# A minibinder for a predicted CoA-binding protein

The target was a predicted CoA-binding protein from Clostridiaceae.

Target sequence: MEAKDFLKYKNWVVAGDVLNEMKYAGRIYQKLNRRGYHVAGLHPKEENPSVFKSFQDLEGEDVKYEVLNLVINPTRGLEIVQDAEAYGIKMVLAQPGARSYEIQDFCVKHGMEYVEGCTLVELSY

Starting binder: GLSPTEIVIGREIYEAYEKYEGKDGSEEAPLNFFRSFFSDDDDEDDPLKMSEEEMEAILRNFPEAFQ

Predicted structure:
């Protein structure tokens, strides 16, 4: 499975500083929304109520999220991926700077697709 | 040619930097912004973990506007 294949799924979680347009995560979040994806922002320390703090908070939503797009440091990313597994996420797309062998090994062990790619590149076509 | 990742990310950083209102006049402002672009602001010294190869590739293709 390649990064472009993830784009056919419409319900995404972007983990990162998604409300800040001066950040990589913010650029990804904005572009996914512009392209008609149903996108939830997720950051454990976000104060804005429009961003979820955890996958547990996503359980109350009307849609089942399908793709986790990691745009956050890998230590925090590993914790988020562990919660994503419990939620039922099967597809993890790790952006440059959000990758680690620990995340990859966890995904492989738990039957999750782990792909390293660039969401902004895949949306540029 | 350049990789699609390098071109697209470089363009996004350039566009963000053009809108950045907190610029200082230092020669290091573009590099500081580049590092900030990939940081996680909630833990100021805990940035995204880019490989040296990825970092070098992106930096080599930065527009002169970051100088």
């Amino acid at each position: 499975m390649e990064a472009k294949d993830f784009l056919k799924y419409k319900n995404w979680v972007v983990a990162g500083d998604v409300l800040n347009e001066m950040k990589y995560a913010g650029r990804i979040y904005q572009k996914l929304n512009r392209r008609g994806y149903h996108v939830a922002g997720l950051h454990p320390k976000e104060e804005n109520p429009s961003v979820f703090k955890s996958f547990q908070d996503l359980e109350g939503e009307d849609v089942k999220y399908e793709v986790l797009n990691l745009v956050i440091n890998p230590t925090r990313g590993l914790e988020i991926v562990q919660d994503a597994e419990a939620y039922g996420i099967k597809m993890v797309l790790a952006q440059p700077g959000a990758r680690s062998y620990e995340i990859q090994d966890f995904c492989v062990k738990h039957g999750m697709e782990y792909v390293e790619g660039c969401t902004l590149v895949e949306l540029s076509y | 040619g350049l990789s699609p990742t390098e071109i697209v990310i470089g363009r996004e950083i350039y566009e963000a930097y053009e809108k950045y209102e907190g610029k200082d006049g230092s020669e290091e402002a573009p590099l500081n912004f580049f590092r900030s672009f990939f940081s996680d602001d909630d833990d100021e010294d805990d940035p995204l973990k880019m490989s040296e190869e990825e970092m070098e590739a992106i930096l080599r293709n930065f527009p002169e506007a970051f100088q």

All structures and effects described here came from computation, not from experiment.

## The long loop and the first two helices

The first design changed the binder's Gly25 to Val and Asp46 to Glu, and was computed to be neutral. Loop position 25 had no lasting contact with the target either way. Glu46 lay against the target's Asn73, as Asp had, and added a hydrogen bond involving the backbone. The starting binder remained the working design.

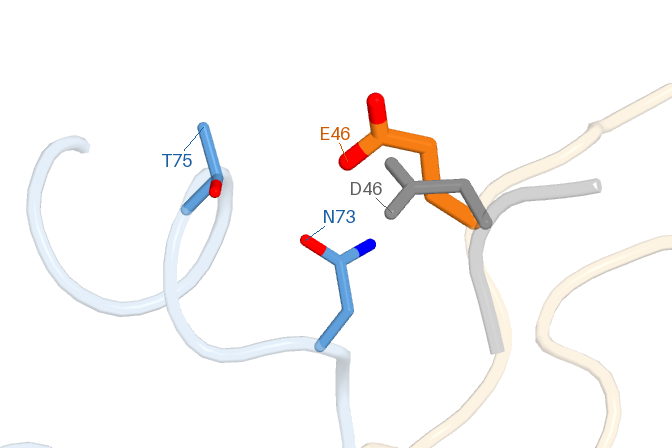
Asp46 to Glu, with the old side chain in gray, the new one in orange, and the target's Asn73 and Thr75 in blue. The close-ups each come from a single predicted structure, whose polar contacts are dashed; only those that persist from model to model count as bonds in the text.

Changing Phe37 to Lys and Asp41 to Leu was computed to be unfavorable. Phe37, in the second helix, had rested against the target's Met22, Lys23, Tyr24 and Arg27, while Asp41 in the loop formed a salt bridge with that same lysine. The variant could not be placed reliably, so lost packing and charge pairing were only a plausible explanation.

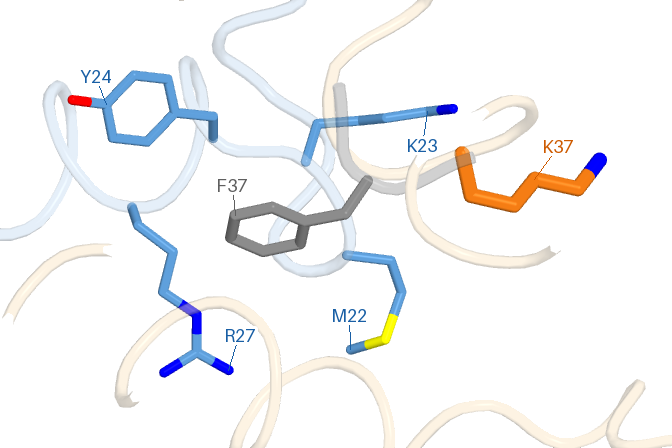
Phe37 to Lys, overlaid on the earlier pose beside the target's Met22, Lys23, Tyr24 and Arg27.

Ala16 to Ile with Lys19 to Trp, both in the first helix, was also computed to be unfavorable. Ala16 had touched the target's Met22, and Lys19 had sat near the like charge of the target's Arg27. Two bulky replacements may have crowded this edge, although no dependable model showed where they went.

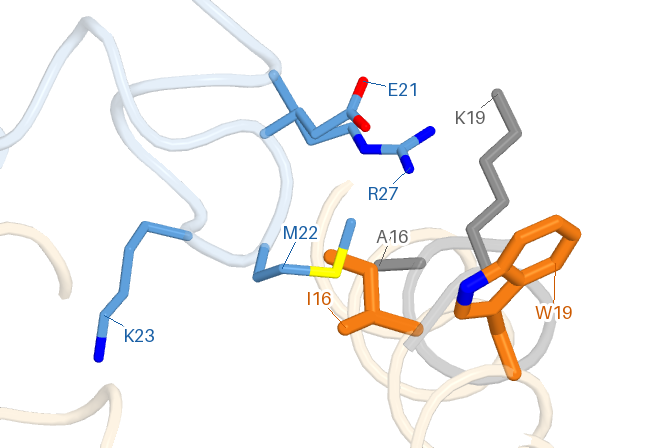
Ala16 to Ile and Lys19 to Trp, overlaid on the earlier pose near the target's Glu21, Met22 and Arg27.

The next design combined Glu12 to Asn with Phe33 to Gln, and the computed effect was unfavorable. From the first helix, Glu12 had formed salt bridges with the target's Arg27 and Lys31 and touched its Leu120. From the second, Phe33 had covered the target's Met22. Small polar amides might serve both sites less well, but the new binding geometry was uncertain.

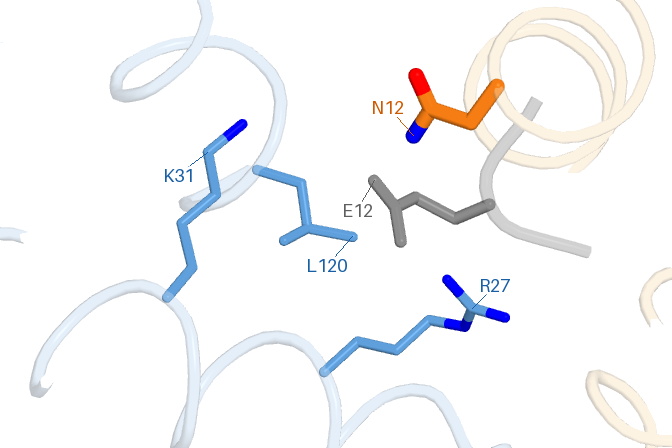
Glu12 to Asn beside the target's Arg27, Lys31 and Leu120.

Tyr20 to Arg together with Phe37 to Met was computed to be unfavorable. Tyr20, in the first helix, had only grazed the target's Met22, whereas Phe37 was well surrounded. Methionine is hydrophobic but lacks a flat, rigid ring, which may have mattered. With no trustworthy placement of the pair, neither substitution could be singled out.

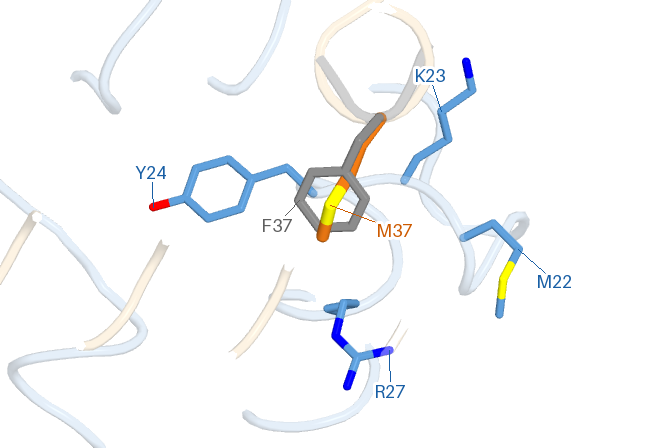
Phe37 to Met among the target's Met22, Lys23, Tyr24 and Arg27.

For Glu12 to Asp with Phe37 to Val, the computed outcome was strongly unfavorable. Asp kept the charge but had less reach toward the target's Arg27 and Lys31, and Val offered far less surface to the patch around its Tyr24. This reading rested on chemistry alone, since the complex was not modelled convincingly.

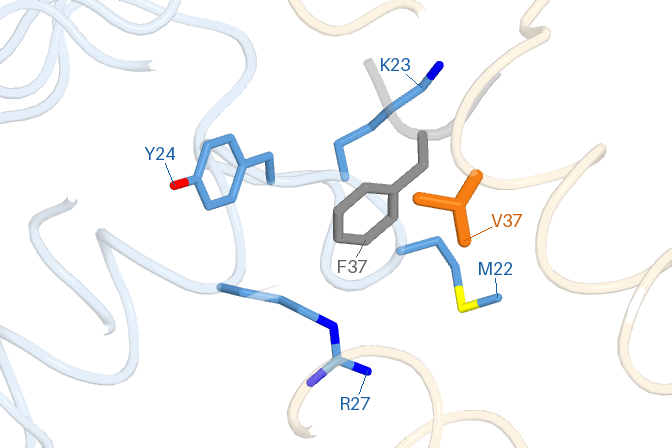
Phe37 to Val with the target's Met22, Lys23, Tyr24 and Arg27.

A design carrying Glu12 to Leu and Phe33 to Trp was computed to be unfavorable. Leu could not form the old salt bridges, and Trp put a larger ring where Phe had met the target's Met22. No reliable arrangement emerged to show whether charge or shape was responsible.

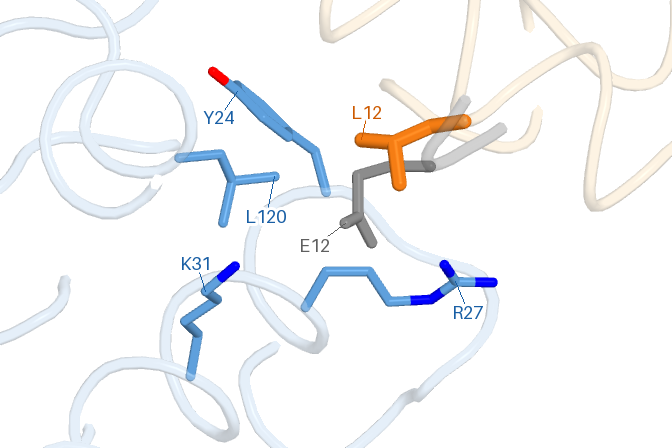
Glu12 to Leu near the target's Tyr24, Arg27, Lys31 and Leu120.

Asp46 to Glu with Pro63 to Arg was computed to be strongly favorable, and both entered the working design. The longer Glu46 kept its packing against the target's Asn73 and hydrogen-bonded to it. The binder's Leu48 gained contact with the target's Tyr24, and the binder's Asp42 with the target's own Glu46, while Ser36 lost a hydrogen bond to the target's Lys23. Position 63, in the third helix, made no persistent contact before or after. Because Asp46 to Glu had been neutral alongside Gly25 to Val, the gain could be assigned only to the pair, and the contacts did not fully explain its size.

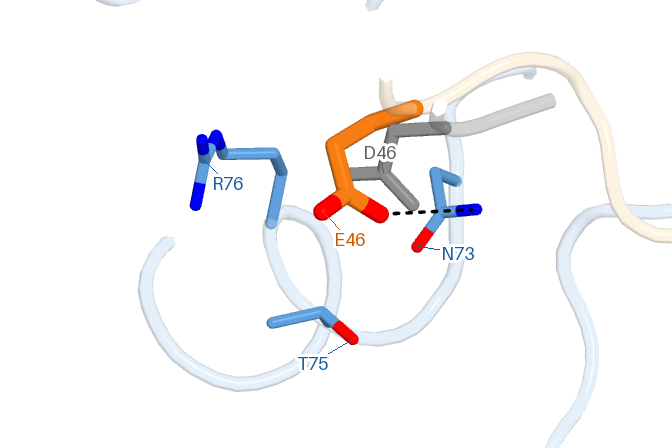
Asp46 to Glu beside the target's Asn73, Thr75 and Arg76.

## Aromatic side chains and the acidic stretch

Against this new working design, Phe37 to Trp with Met50 to Tyr was computed to be strongly unfavorable. Trp37 kept the neighbors of Phe and its backbone hydrogen bond with the target's Tyr24. In the loop, however, Met50 had lain on the target's Pro96 and Gly97, and Tyr only brushed the glycine. The binder's Glu46 also lost its hydrogen bond to Asn73. A poorer loop fit may have outweighed a new hydrogen bond from Tyr20 to the target's Glu21.

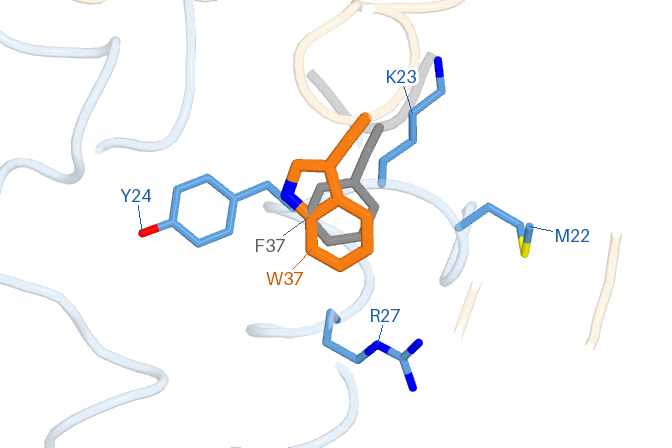
Phe37 to Trp among the target's Met22, Lys23, Tyr24 and Arg27.

Glu12 to Ala with Tyr20 to Ala gave a strongly unfavorable computed result. Ala12 lost the salt bridges and scarcely reached the target's Arg27 and Leu120, while Ala20 no longer met its Met22. The loop contacts shifted too, with the binder's Glu46 pairing with the target's Arg76, but this apparently did not make up for the thinner helix surface.

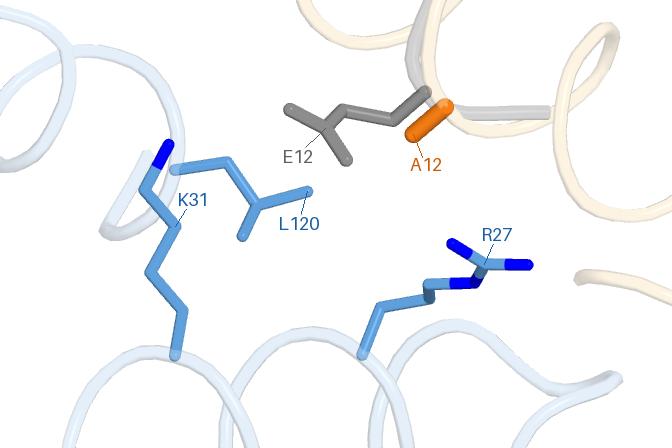
Glu12 to Ala facing the target's Arg27, Lys31 and Leu120.

Ser36 to Asp and Asp41 to Tyr were together computed to be strongly unfavorable. Both original residues had held the target's Lys23, Ser36 through a backbone hydrogen bond and Asp41 through a salt bridge. Asp36 made only glancing contact, and Tyr41 lay against the target's Asp17, His43, Lys45 and Glu46, hydrogen-bonding to the last. These contacts seemed a poor exchange for the grip on Lys23.

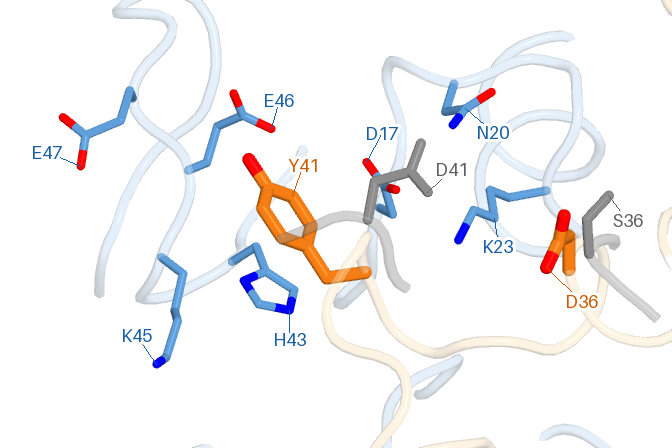
Asp41 to Tyr and Ser36 to Asp near the target's Asp17, Lys23, His43, Lys45 and Glu46.

The combination of Phe33 to Met and Asp42 to Tyr was computed to be unfavorable. Tyr42 removed a negative charge from beside the target's Asp17 and Glu46 and hydrogen-bonded to that glutamate, which looked helpful locally. Yet Met33 lost touch with the target's Met22, and the binder's Glu46 lost its hydrogen bond to Asn73. Either loss could have tipped the balance.

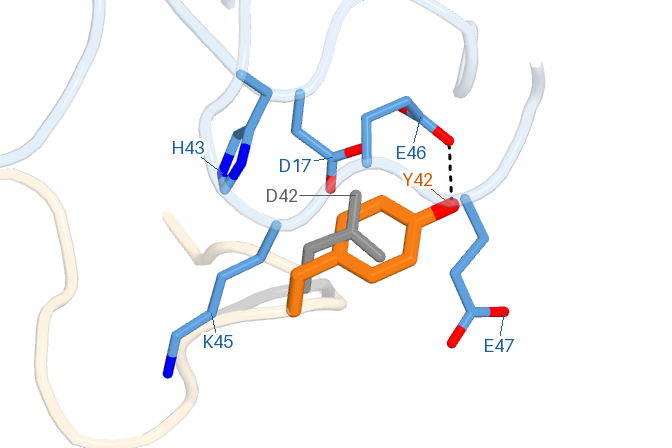
Asp42 to Tyr with the target's Asp17, His43, Lys45, Glu46 and Glu47.

## The amino terminus and the face of the first helix

Leu2 to Ala with Glu12 to Asp was computed to be strongly unfavorable. Leu2 had made no lasting target contact, so suspicion fell on shortening Glu12, which had spanned the target's Arg27, Lys31 and Leu120. Both designs containing Asp12 fared badly, but neither isolated it or yielded a dependable complex.

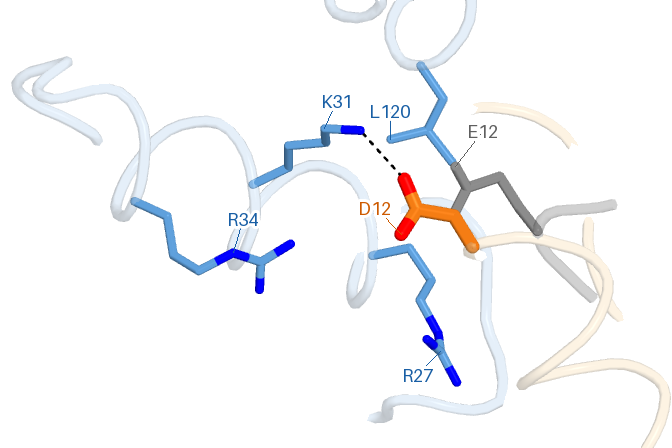
Glu12 to Asp near the target's Arg27, Lys31, Arg34 and Leu120.

The computed effect of Thr5 to Ile with Ile9 to Ser was strongly unfavorable. Both original side chains had touched the target's Cys118, and Ile9 also leaned on its Tyr24. A small polar serine would probably cover this nonpolar surface poorly, though the variant's position on the target was unresolved.

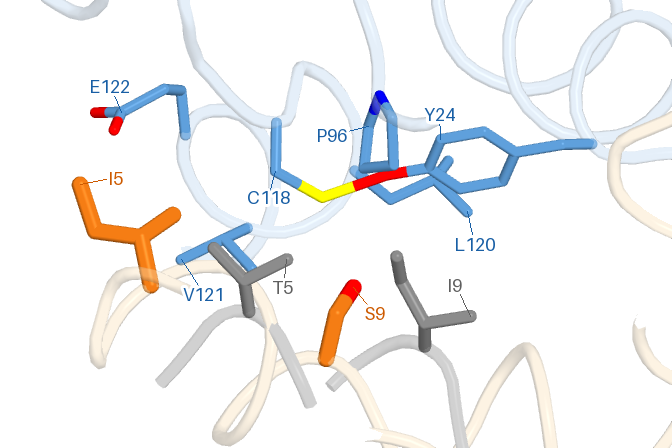
Ile9 to Ser and Thr5 to Ile beside the target's Tyr24, Cys118, Leu120 and Val121.

Pro4 to Glu with Asn61 to Ser was computed to be favorable, and both were carried into the working design. Glu4 preserved the contact with the target's Val121 and reached its Tyr125 with a hydrogen bond. Farther along the helix, Tyr20 gained packing and a hydrogen bond with the target's Glu21. Position 61, in the third helix, had no stable contact either way, making Glu4 the likelier contributor, although it was never tested alone.

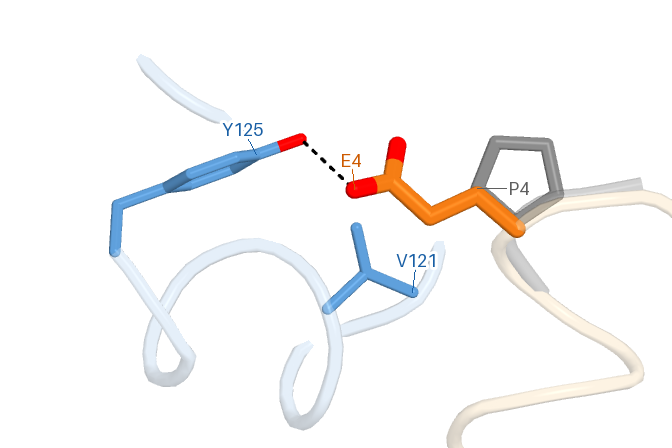
Pro4 to Glu with the target's Val121 and Tyr125.

Glu12 to Val with Tyr20 to Ala was computed to make little difference and was not kept. Val12 gave up the salt bridges but still pressed against the target's Arg27 and Leu120. Ala20 lost the hydrogen bond to the target's Glu21 and only skimmed its Met22. The contrast with the earlier double alanine design suggested that well-fitted packing at position 12 could stand in for charge, though the working design had changed in between.

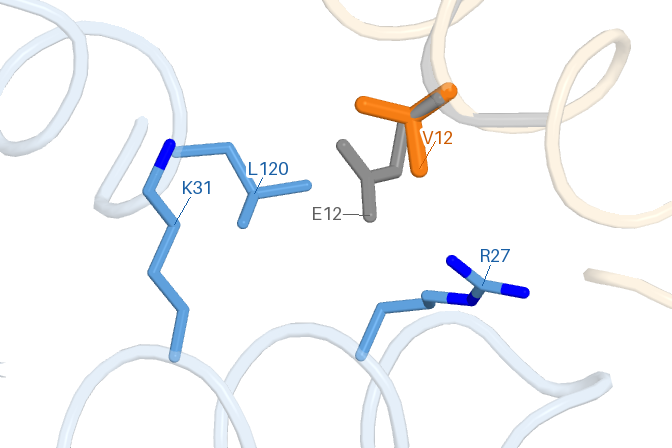
Glu12 to Val facing the target's Arg27, Lys31 and Leu120.

Changing Val8 to Ser and Glu46 to Arg was computed to be strongly unfavorable. Val8 had nestled against the target's Leu120 and Val121, which Ser hardly reached. In the loop, Arg46 still touched the target's Asn73 but lost the backbone hydrogen bond and brought a positive charge up to its Arg76. Lost hydrophobic contact and repulsion could both have contributed.

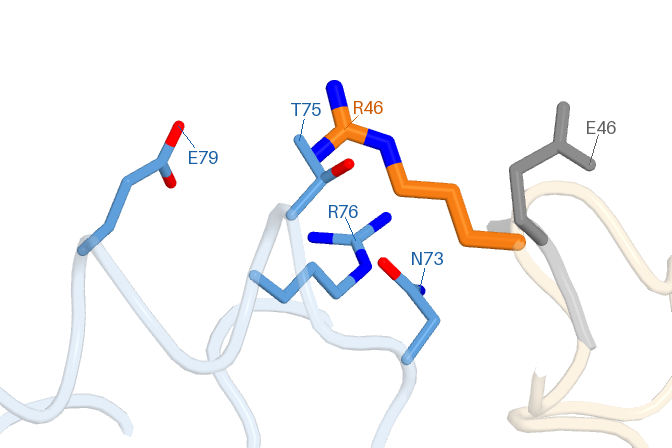
Glu46 to Arg near the target's Asn73, Thr75, Arg76 and Glu79.

Thr5 to Glu with Ile9 to Met was computed to be neutral, leaving the working design unchanged. Glu5 still met the target's Cys118, and Met9 covered its Tyr24 and Cys118 as Ile had. A few contacts farther along the helix disappeared, but position 9 appeared to accept another hydrophobic side chain of similar size.

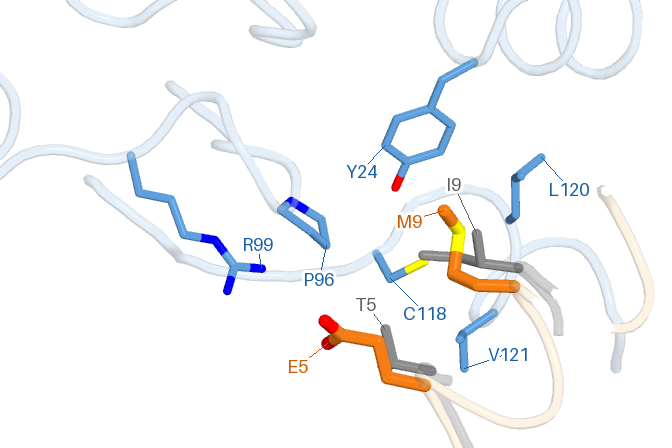
Ile9 to Met and Thr5 to Glu beside the target's Tyr24, Pro96, Arg99 and Cys118.

Ile9 to Gln with Phe38 to Gln was computed to be strongly unfavorable. Ile9 and Phe38 had converged on the target's Tyr24 from the first and second helices. Polar amides probably suited that ring less well, but the model was too uncertain to reveal their contacts.

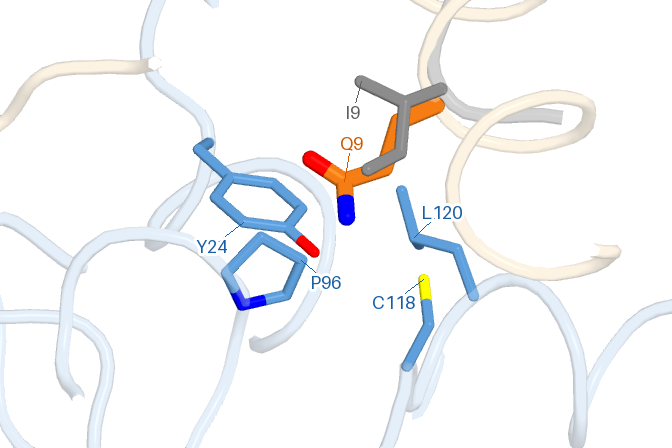
Ile9 to Gln, overlaid on the earlier pose near the target's Tyr24, Pro96, Cys118 and Leu120.

## The whole interface

The best design carried Pro4 to Glu, Asp46 to Glu, Asn61 to Ser and Pro63 to Arg. It was computed to be far more favorable than the start, and its interface was modelled with confidence.

Final binder: GLSETEIVIGREIYEAYEKYEGKDGSEEAPLNFFRSFFSDDDDEDEPLKMSEEEMEAILRSFREAFQ

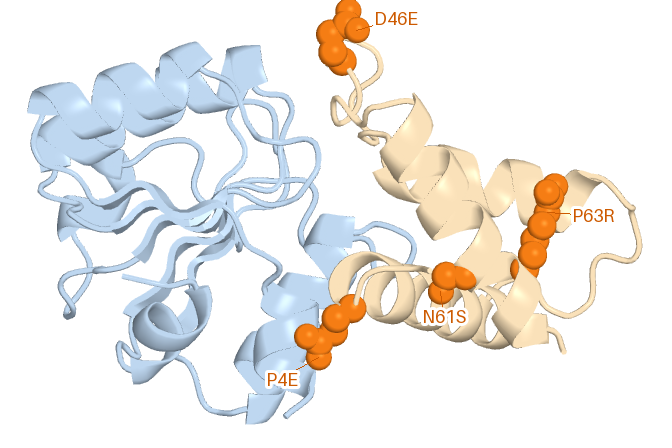
The final complex, with the target in pale blue, the binder in pale orange and the side chains that differ from the start as orange spheres.

The predictions favored a hydrophobic binder face, with Val8 against the target's Leu120 and Val121, Ile or Met at position 9 and Phe38 around its Tyr24, Phe33 on its Met22, and Phe37 among its Met22, Lys23, Tyr24 and Arg27. Position 12 suited Glu, which paired with the target's Arg27 and Lys31, although Val was tolerated in one combination. Glu4 offered a hydrogen bond to the target's Tyr125.

In and beside the loop, the predictions favored Ser36 and Asp41 holding the target's Lys23, Glu46 at its Asn73, and the nonpolar Leu48 and Met50 around its Gly97. They argued against polar residues at binder positions 8, 9 and 38, replacing Phe33 or Phe37, Ala or Asp at position 12, and a positive charge at position 46. Since every design changed two residues at once, each of these preferences remained an inference.